The target is the bacterial hydrogenase maturation factor HypA.

Target sequence: MHELSIAQGILDIIRDEAEKNSIERISAVRLKLGKLTAVEPSSLSFCFELITKGTLAEGARLEIETVPITGRCAQCGREFTLEDPFCNCPGCQGLKIDILTGREFYICEIETDD

Starting antibody Fv, with heavy (H:) and light (L:) chains each numbered sequentially: VH: DVQLQESGPGLVKPSQSLSLTCSVTGYPITSNHDLNWIRQFPGNKLEWMGYISGGGRTRYNPSLKNRVSITRDTSKNQFFLKLNSVTAEDTARYYCTRLNFAFDYWGQGTLVTVSA VL: DIVMTQSQKFMSTSVGDRVSITCKASQNVRDRLAWYQQKPGQSPKLLIYSTSTRKTGVPDRFTGSGSGTDFTLTINNMKSEDLADYFCQQDRGHPYTFGAGTKLELK

This is the structural model for those sequences.
């Protein structure tokens, strides 16, 4: 259900871009998807395949690049990769970490048949 | 688990057509990844030949000058390569592959020799 | 066609070395650059895609870098199992094209 609504939103963006640029057929879409969004890539791909049938994006590749969670320690300023948002700084063991990446959700590229 | 496997005759006479089959398991060929044919010549040069998309659309390397066609049978989960009017220069190992950011799964490849 | 050039056809190296294999594109390919490893009698194996992203299961001693037209595959702490041919490949433009390869050999 959540991934289906997201897939519809992606298709709506593609349709808008295609109208602006007189594009008739989409062959691929590249997407950045942060791990903090909790969106499952395989579920999103499945939903995208379903909703794109009969549209300009039918059969288009959906290439999903996951973006890891990164943060900066508020105490020492070190930047590092996290497995979850509640870990300690590996340098100074500080508990307050500012999240820098992992919330991304956007279309990077659209490939056309031209 | 995704697997691709090439099959077909290993020997083809000049001027005939080369026909190969890629059998795909663990992944429906109607899914939204492009399925490709790539060949490797003696001397290791790799050449992309073309693809068929999950929607059935094809694109070919212009260097093959309309000699190539790629088709599929979705009920068997297979896709096919046909290369017409072959010469000795078409002798190569032929691979089927999947494109997902890059060619992430490859078959073992099948050697096709074009000789009188 | 976008020409992918690997100027070093052969590289002699030793176990434990840091090895850098270069690839130059004739046109800007953005980050659409992949690296493959091929051992004798085997199919190519994807190592790096999108310039610097390792495929799952590839050891972290393999790193990719570069952008636009100039790209590098680096192997830190080279191991005997890393002796192979290495190919770069672009998928920014059709036709998709490969470099001619770089063979790693022992000194």

All structures and binding outcomes here are predicted, not measured.

The first candidate is H:L35->W, at a CDR-H1 position that makes no lasting contact with the target. Following this mutation, the binder is predicted to hold about as tightly as the starting design, which remains the incumbent. The tryptophan makes no steady contact either. Nearby, H:N32 trades its hydrogen bonds to target residues E49 and A60 for ones to S45 and L62, apparently an even exchange.

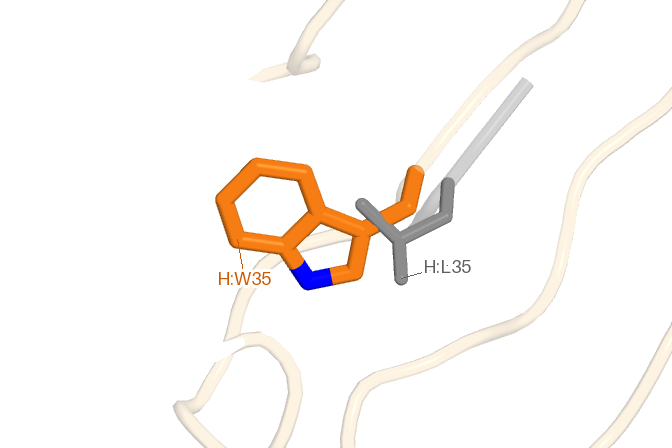
H:L35->W, with no target residue near enough to draw; close-ups show the old side chain in gray, the new one in orange and target residues in blue. Here and below, any dashes link polar atoms that lie close in one sampled model; the description keeps to bonds found in a majority of the models.

Next comes H:G55->F/L:T53->Y/L:Y96->N. H:G55 grazes the target's G59, L:T53 has no regular partner, and L:Y96 brushes R61 and E111 (unprefixed residues are always the target's). The prediction is a loss of affinity, so the set is dropped. The model cannot place this variant reliably. A phenyl ring might crowd the G59 loop, but any of the three mutations could be responsible.

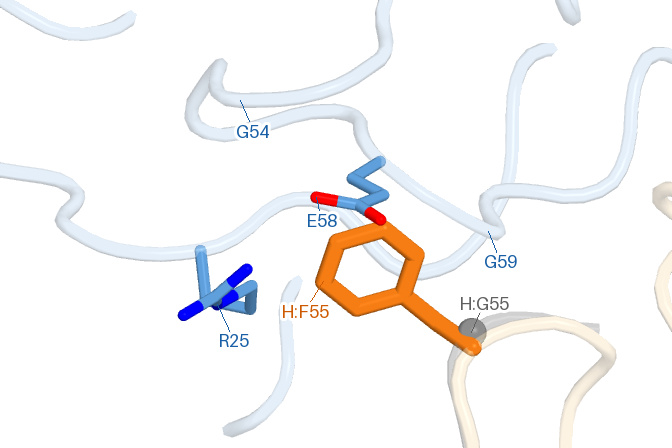
H:G55->F laid onto the incumbent's pose, beside target R25, G54, E58 and G59.

H:N32->Q lengthens a CDR-H1 residue that sits against E49, G59 and A60, hydrogen-bonding to E49 through its own backbone and also to the backbone of A60. The variant's predicted affinity decreases, and the asparagine stays. No dependable pose emerges. Since glutamine keeps the amide and adds only a methylene, I suspect this niche between helix and loop needs a short side chain.

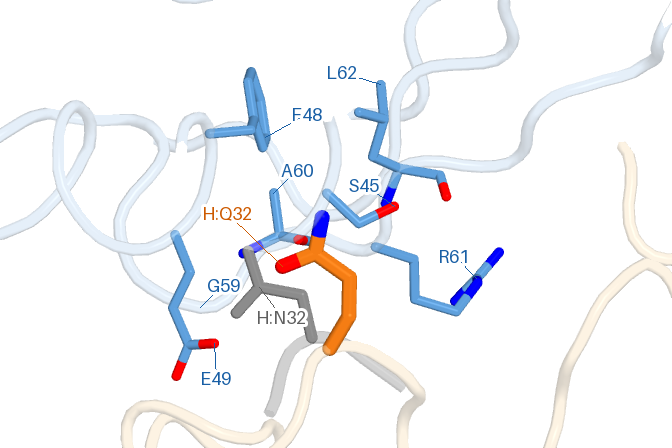
H:N32->Q with target S45, F48, E49 and G59 through L62.

In CDR-H3, H:N100->Y replaces an asparagine that only skims E63. There is reason to expect stronger binding, and this candidate becomes the incumbent. The tyrosine lies against E63 and hydrogen-bonds to the backbone of I64, while H:N32 eases off G59. Tyrosine probably suits this exposed strand because its ring covers surface and carries a hydroxyl far enough to reach the main chain.

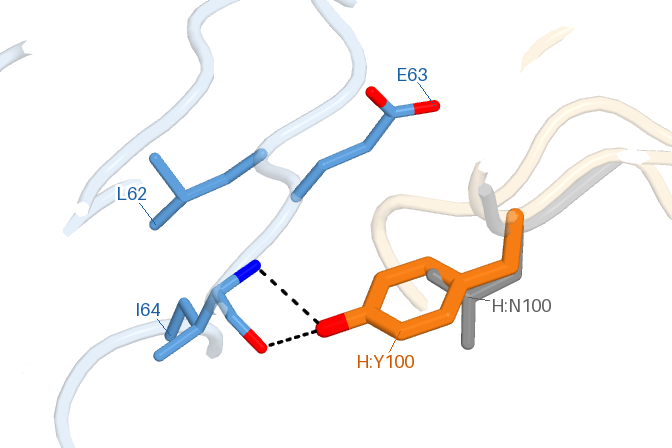
H:N100->Y beside target L62, E63 and I64.

H:S31->G removes a CDR-H1 side chain in glancing contact with E49. The computed outcome is a less stable complex, so the serine is kept. Glycine loses that contact, and L:R32 settles against E109. These small shifts hardly explain the result, though glycine may loosen the loop that presents H:N32.

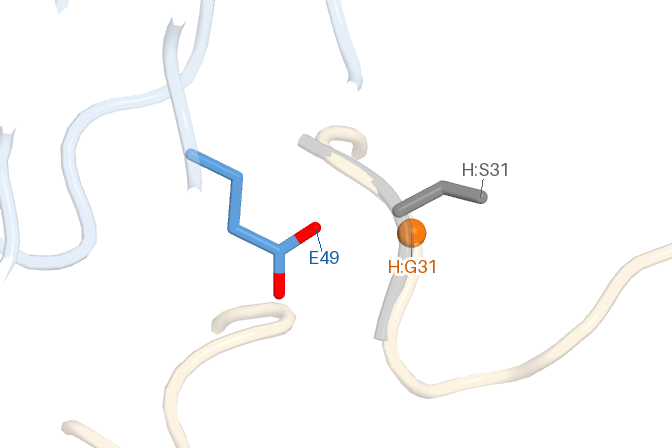
H:S31->G near target E49.

L:R32->G strips out a CDR-L1 arginine that forms salt bridges with E63, E109 and E111, but also leans on R30 and lies near the positive charge of R61. With this mutation, the binder should, by prediction, hold about as tightly as the incumbent, which stands. Glycine makes no steady contact, and H:R57 loses its bond to I26. However, L:R92 picks up E109, at the price of approaching R30, and L:H94 hydrogen-bonds to E111. Those substitutes, plus relief from repulsion, may offset the lost bridges.

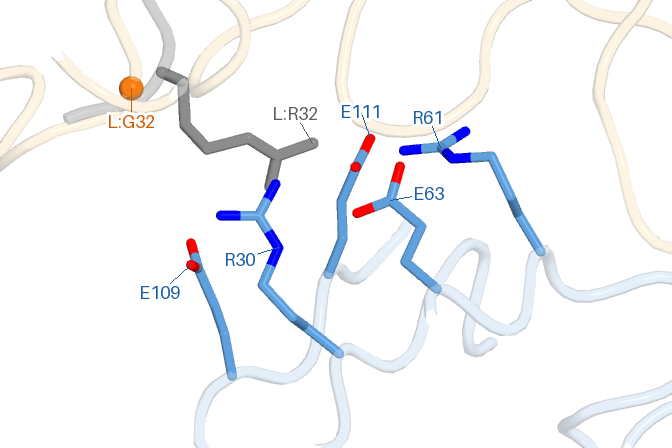
L:R32->G among target R30, R61, E63, E109 and E111.

H:Y100->R exchanges the ring that rests on E63 and bonds to the I64 backbone for a positive charge. The prediction is a large loss of affinity, and tyrosine is retained. The variant has no trustworthy pose. Arginine looks a natural partner for E63, but a flexible charged chain apparently cannot replace the ring's fit.

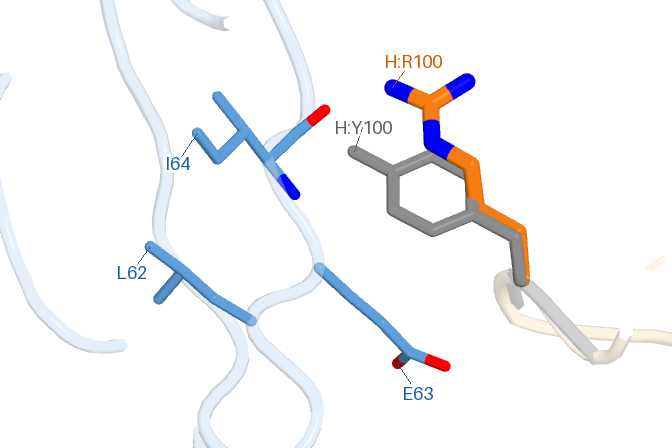
H:Y100->R laid onto the incumbent's pose, beside target L62, E63 and I64.

H:Y100->T puts a small hydroxyl-bearing residue in place of the same tyrosine, the partner of E63 and I64. Its modelled affinity falls, leaving the incumbent in place. Again the placement is uncertain. Threonine, like the original asparagine, is probably too short to cover the strand and reach its backbone.

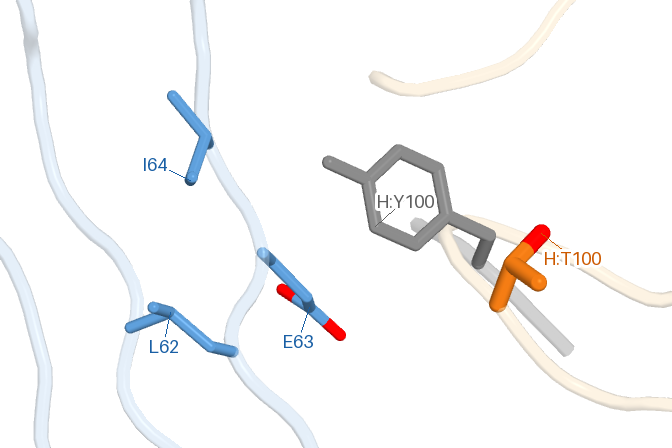
H:Y100->T beside target L62, E63 and I64.

In CDR-H2, H:R57->L replaces an arginine that hydrogen-bonds to the I26 backbone while pressing against the like-charged R25. We can expect binding to be neither appreciably stronger nor weaker, and the mutation is not adopted. Leucine rests against E58, H:N32 gains contact with R61 and L62, and L:D31 loses its salt bridge to R30. Shedding repulsion plausibly balances the lost polar interactions.

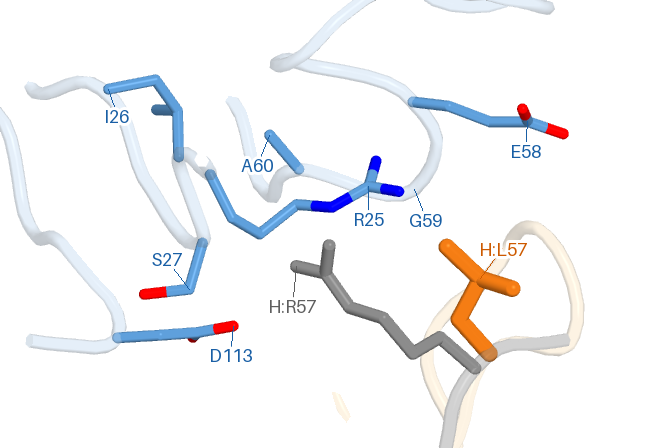
H:R57->L with target R25, I26, S27, E58, G59, A60 and D113.

L:R30->L removes a CDR-L1 salt bridge to E109. The modelled complex is about as stable as before, so the incumbent is unchanged. Leucine makes only faint contact with E109. The bridge may be worth little because L:R32 already pairs with that glutamate.

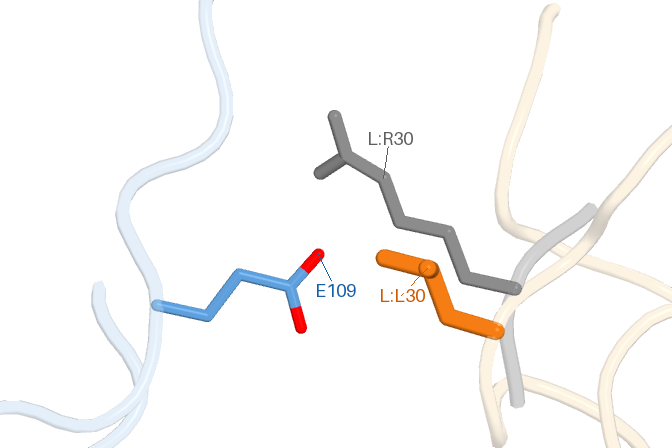
L:R30->L beside target E109.

The next candidate is H:H33->K/L:K55->R/L:H94->K. H:H33 just reaches R61, L:K55 has no steady target contact, and L:H94 in CDR-L3 brushes E111 and D114. Following these mutations, the binder is predicted to bind more tightly, and all three pass into the new incumbent. H:K33 still only grazes R61 and L:R55 gains no partner, but L:K94 forms a salt bridge with E111. A firm positive charge suits that acidic patch, although the gain cannot be assigned to any one mutation.

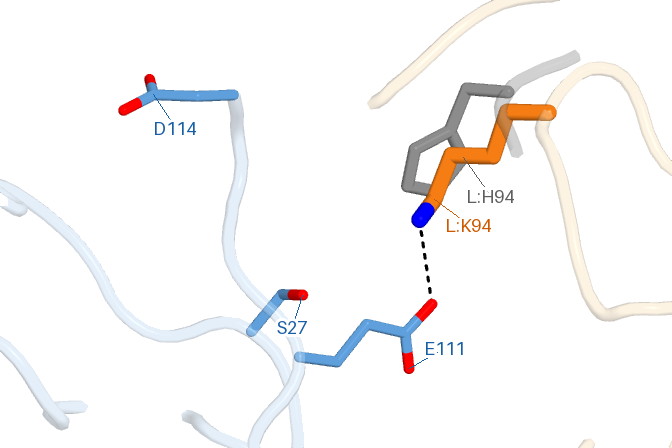
L:H94->K with target S27, E111 and D114.

H:Y100->R returns on this new background, where the tyrosine still lies on E63 and bonds to I64. The predicted result is a loss of affinity, and tyrosine stays. This time the contacts can be read: arginine hardly reaches E63 and forms no salt bridge. The neighboring H:F101 loses its contact with R30, and L:D31 comes close to the like-charged E65. The ring may therefore also help seat the rest of CDR-H3.

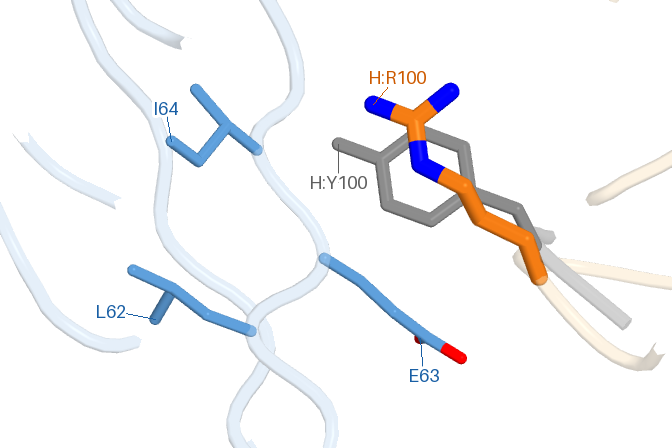
H:Y100->R on the updated background, beside target L62, E63 and I64.

H:D34->Q/L:D91->S/L:K94->H alters H:D34, which lies against R61 and ion-pairs with it, L:D91, which skims E111, and L:K94, which bridges to E111. The variant's computed affinity is roughly maintained, and the incumbent stands. H:Q34 keeps hold of R61 through a hydrogen bond, L:S91 loses contact, and L:H94 only brushes E111. A neutral amide seems an adequate partner for R61, and removing an acid near E111 may compensate for losing the lysine. The result also cautions against crediting L:K94 alone for the earlier gain.

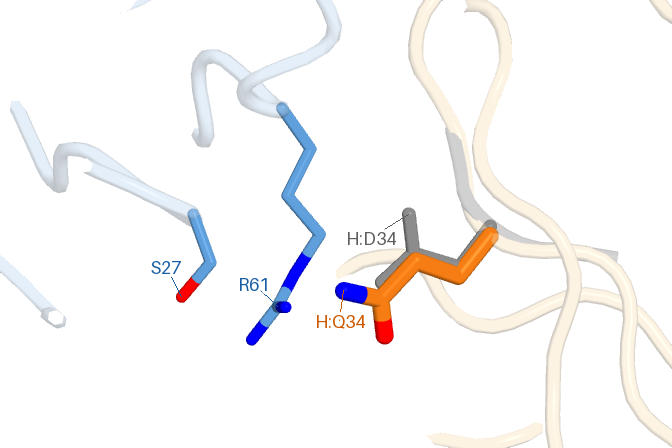
H:D34->Q with target S27 and R61.

H:S53->N enlarges a CDR-H2 serine that lightly touches G59. There is reason to expect stronger binding, and this becomes the incumbent. The asparagine nestles against G59 and hydrogen-bonds to its backbone. Glycine leaves the main chain accessible, and the amide probably supplies the reach that serine lacks.

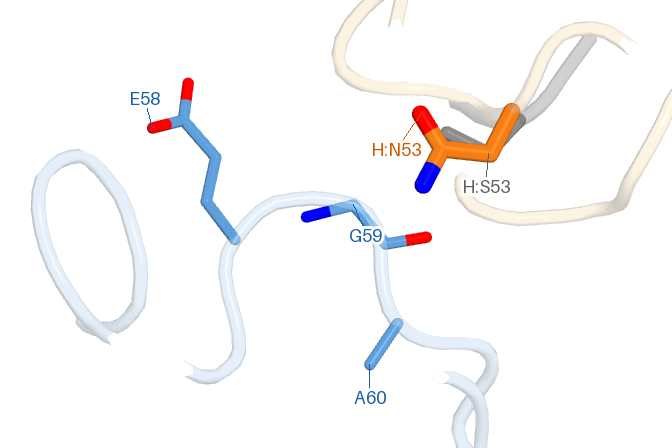
H:S53->N beside target E58, G59 and A60.

H:N32->W/H:K33->H/H:N53->T changes the asparagine lodged among E49, G59 and A60, the lysine grazing R61, and the asparagine bonded to G59. The predicted outcome is a greatly destabilized complex, and none is kept. The binder shifts position: H:W32 lies against S45, H:H33 loses contact, and H:T53 merely skims G59. An oversized residue at H:32 would fit the glutamine result, but the lost G59 bond and the change at H:33 may contribute too.

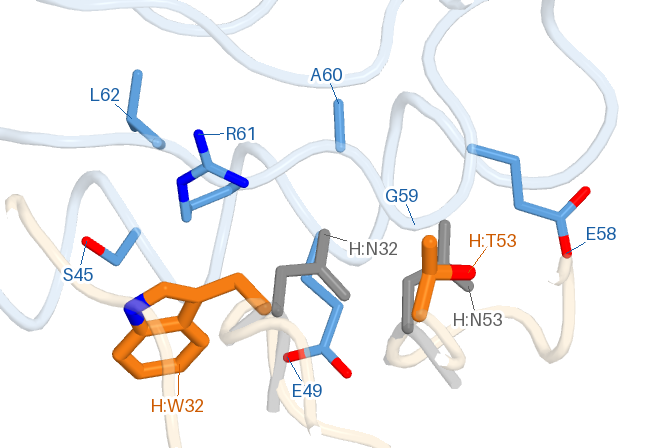
H:N32->W and H:N53->T with target S45, E49 and E58 through L62.

The best design overall carries H:H33->K/H:S53->N/H:N100->Y/L:K55->R/L:H94->K. It is predicted to bind far better than the start, with a confidently modelled interface.

Final sequence: VH: DVQLQESGPGLVKPSQSLSLTCSVTGYPITSNKDLNWIRQFPGNKLEWMGYINGGGRTRYNPSLKNRVSITRDTSKNQFFLKLNSVTAEDTARYYCTRLYFAFDYWGQGTLVTVSA VL: DIVMTQSQKFMSTSVGDRVSITCKASQNVRDRLAWYQQKPGQSPKLLIYSTSTRRTGVPDRFTGSGSGTDFTLTINNMKSEDLADYFCQQDRGKPYTFGAGTKLELK

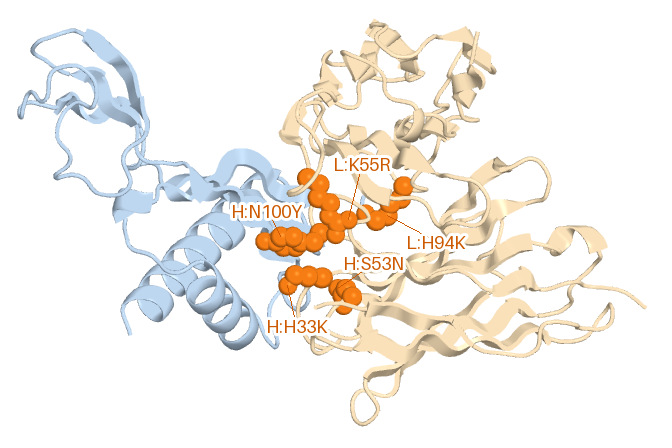
The final complex, with the target in pale blue, the binder in pale orange and side chains that differ from the start as orange spheres.

For this face of HypA, the predictions favor a binder that fits closely along the backbone from G59 to I64. Tyrosine at H:100 covers L62 and E63 and, in the final model, bonds to the L62 and I64 backbone. Beside it, H:F101 spans R30 and E63 through E65, though it is never varied. Short amides at H:32 and H:53 engage the backbone of A60 and G59, and an acid, or possibly an amide, at H:34 meets R61.

The charged surroundings look more forgiving. Light-chain cations complement E109 and E111, with L:K94 part of a favorable set, yet L:R30, L:R32 and H:R57 can each be replaced at little predicted cost. The predictions argue against longer or bulkier residues at H:32, glycine at H:31, and giving up H:Y100 for either a small polar residue or arginine, however inviting the nearby glutamate looks.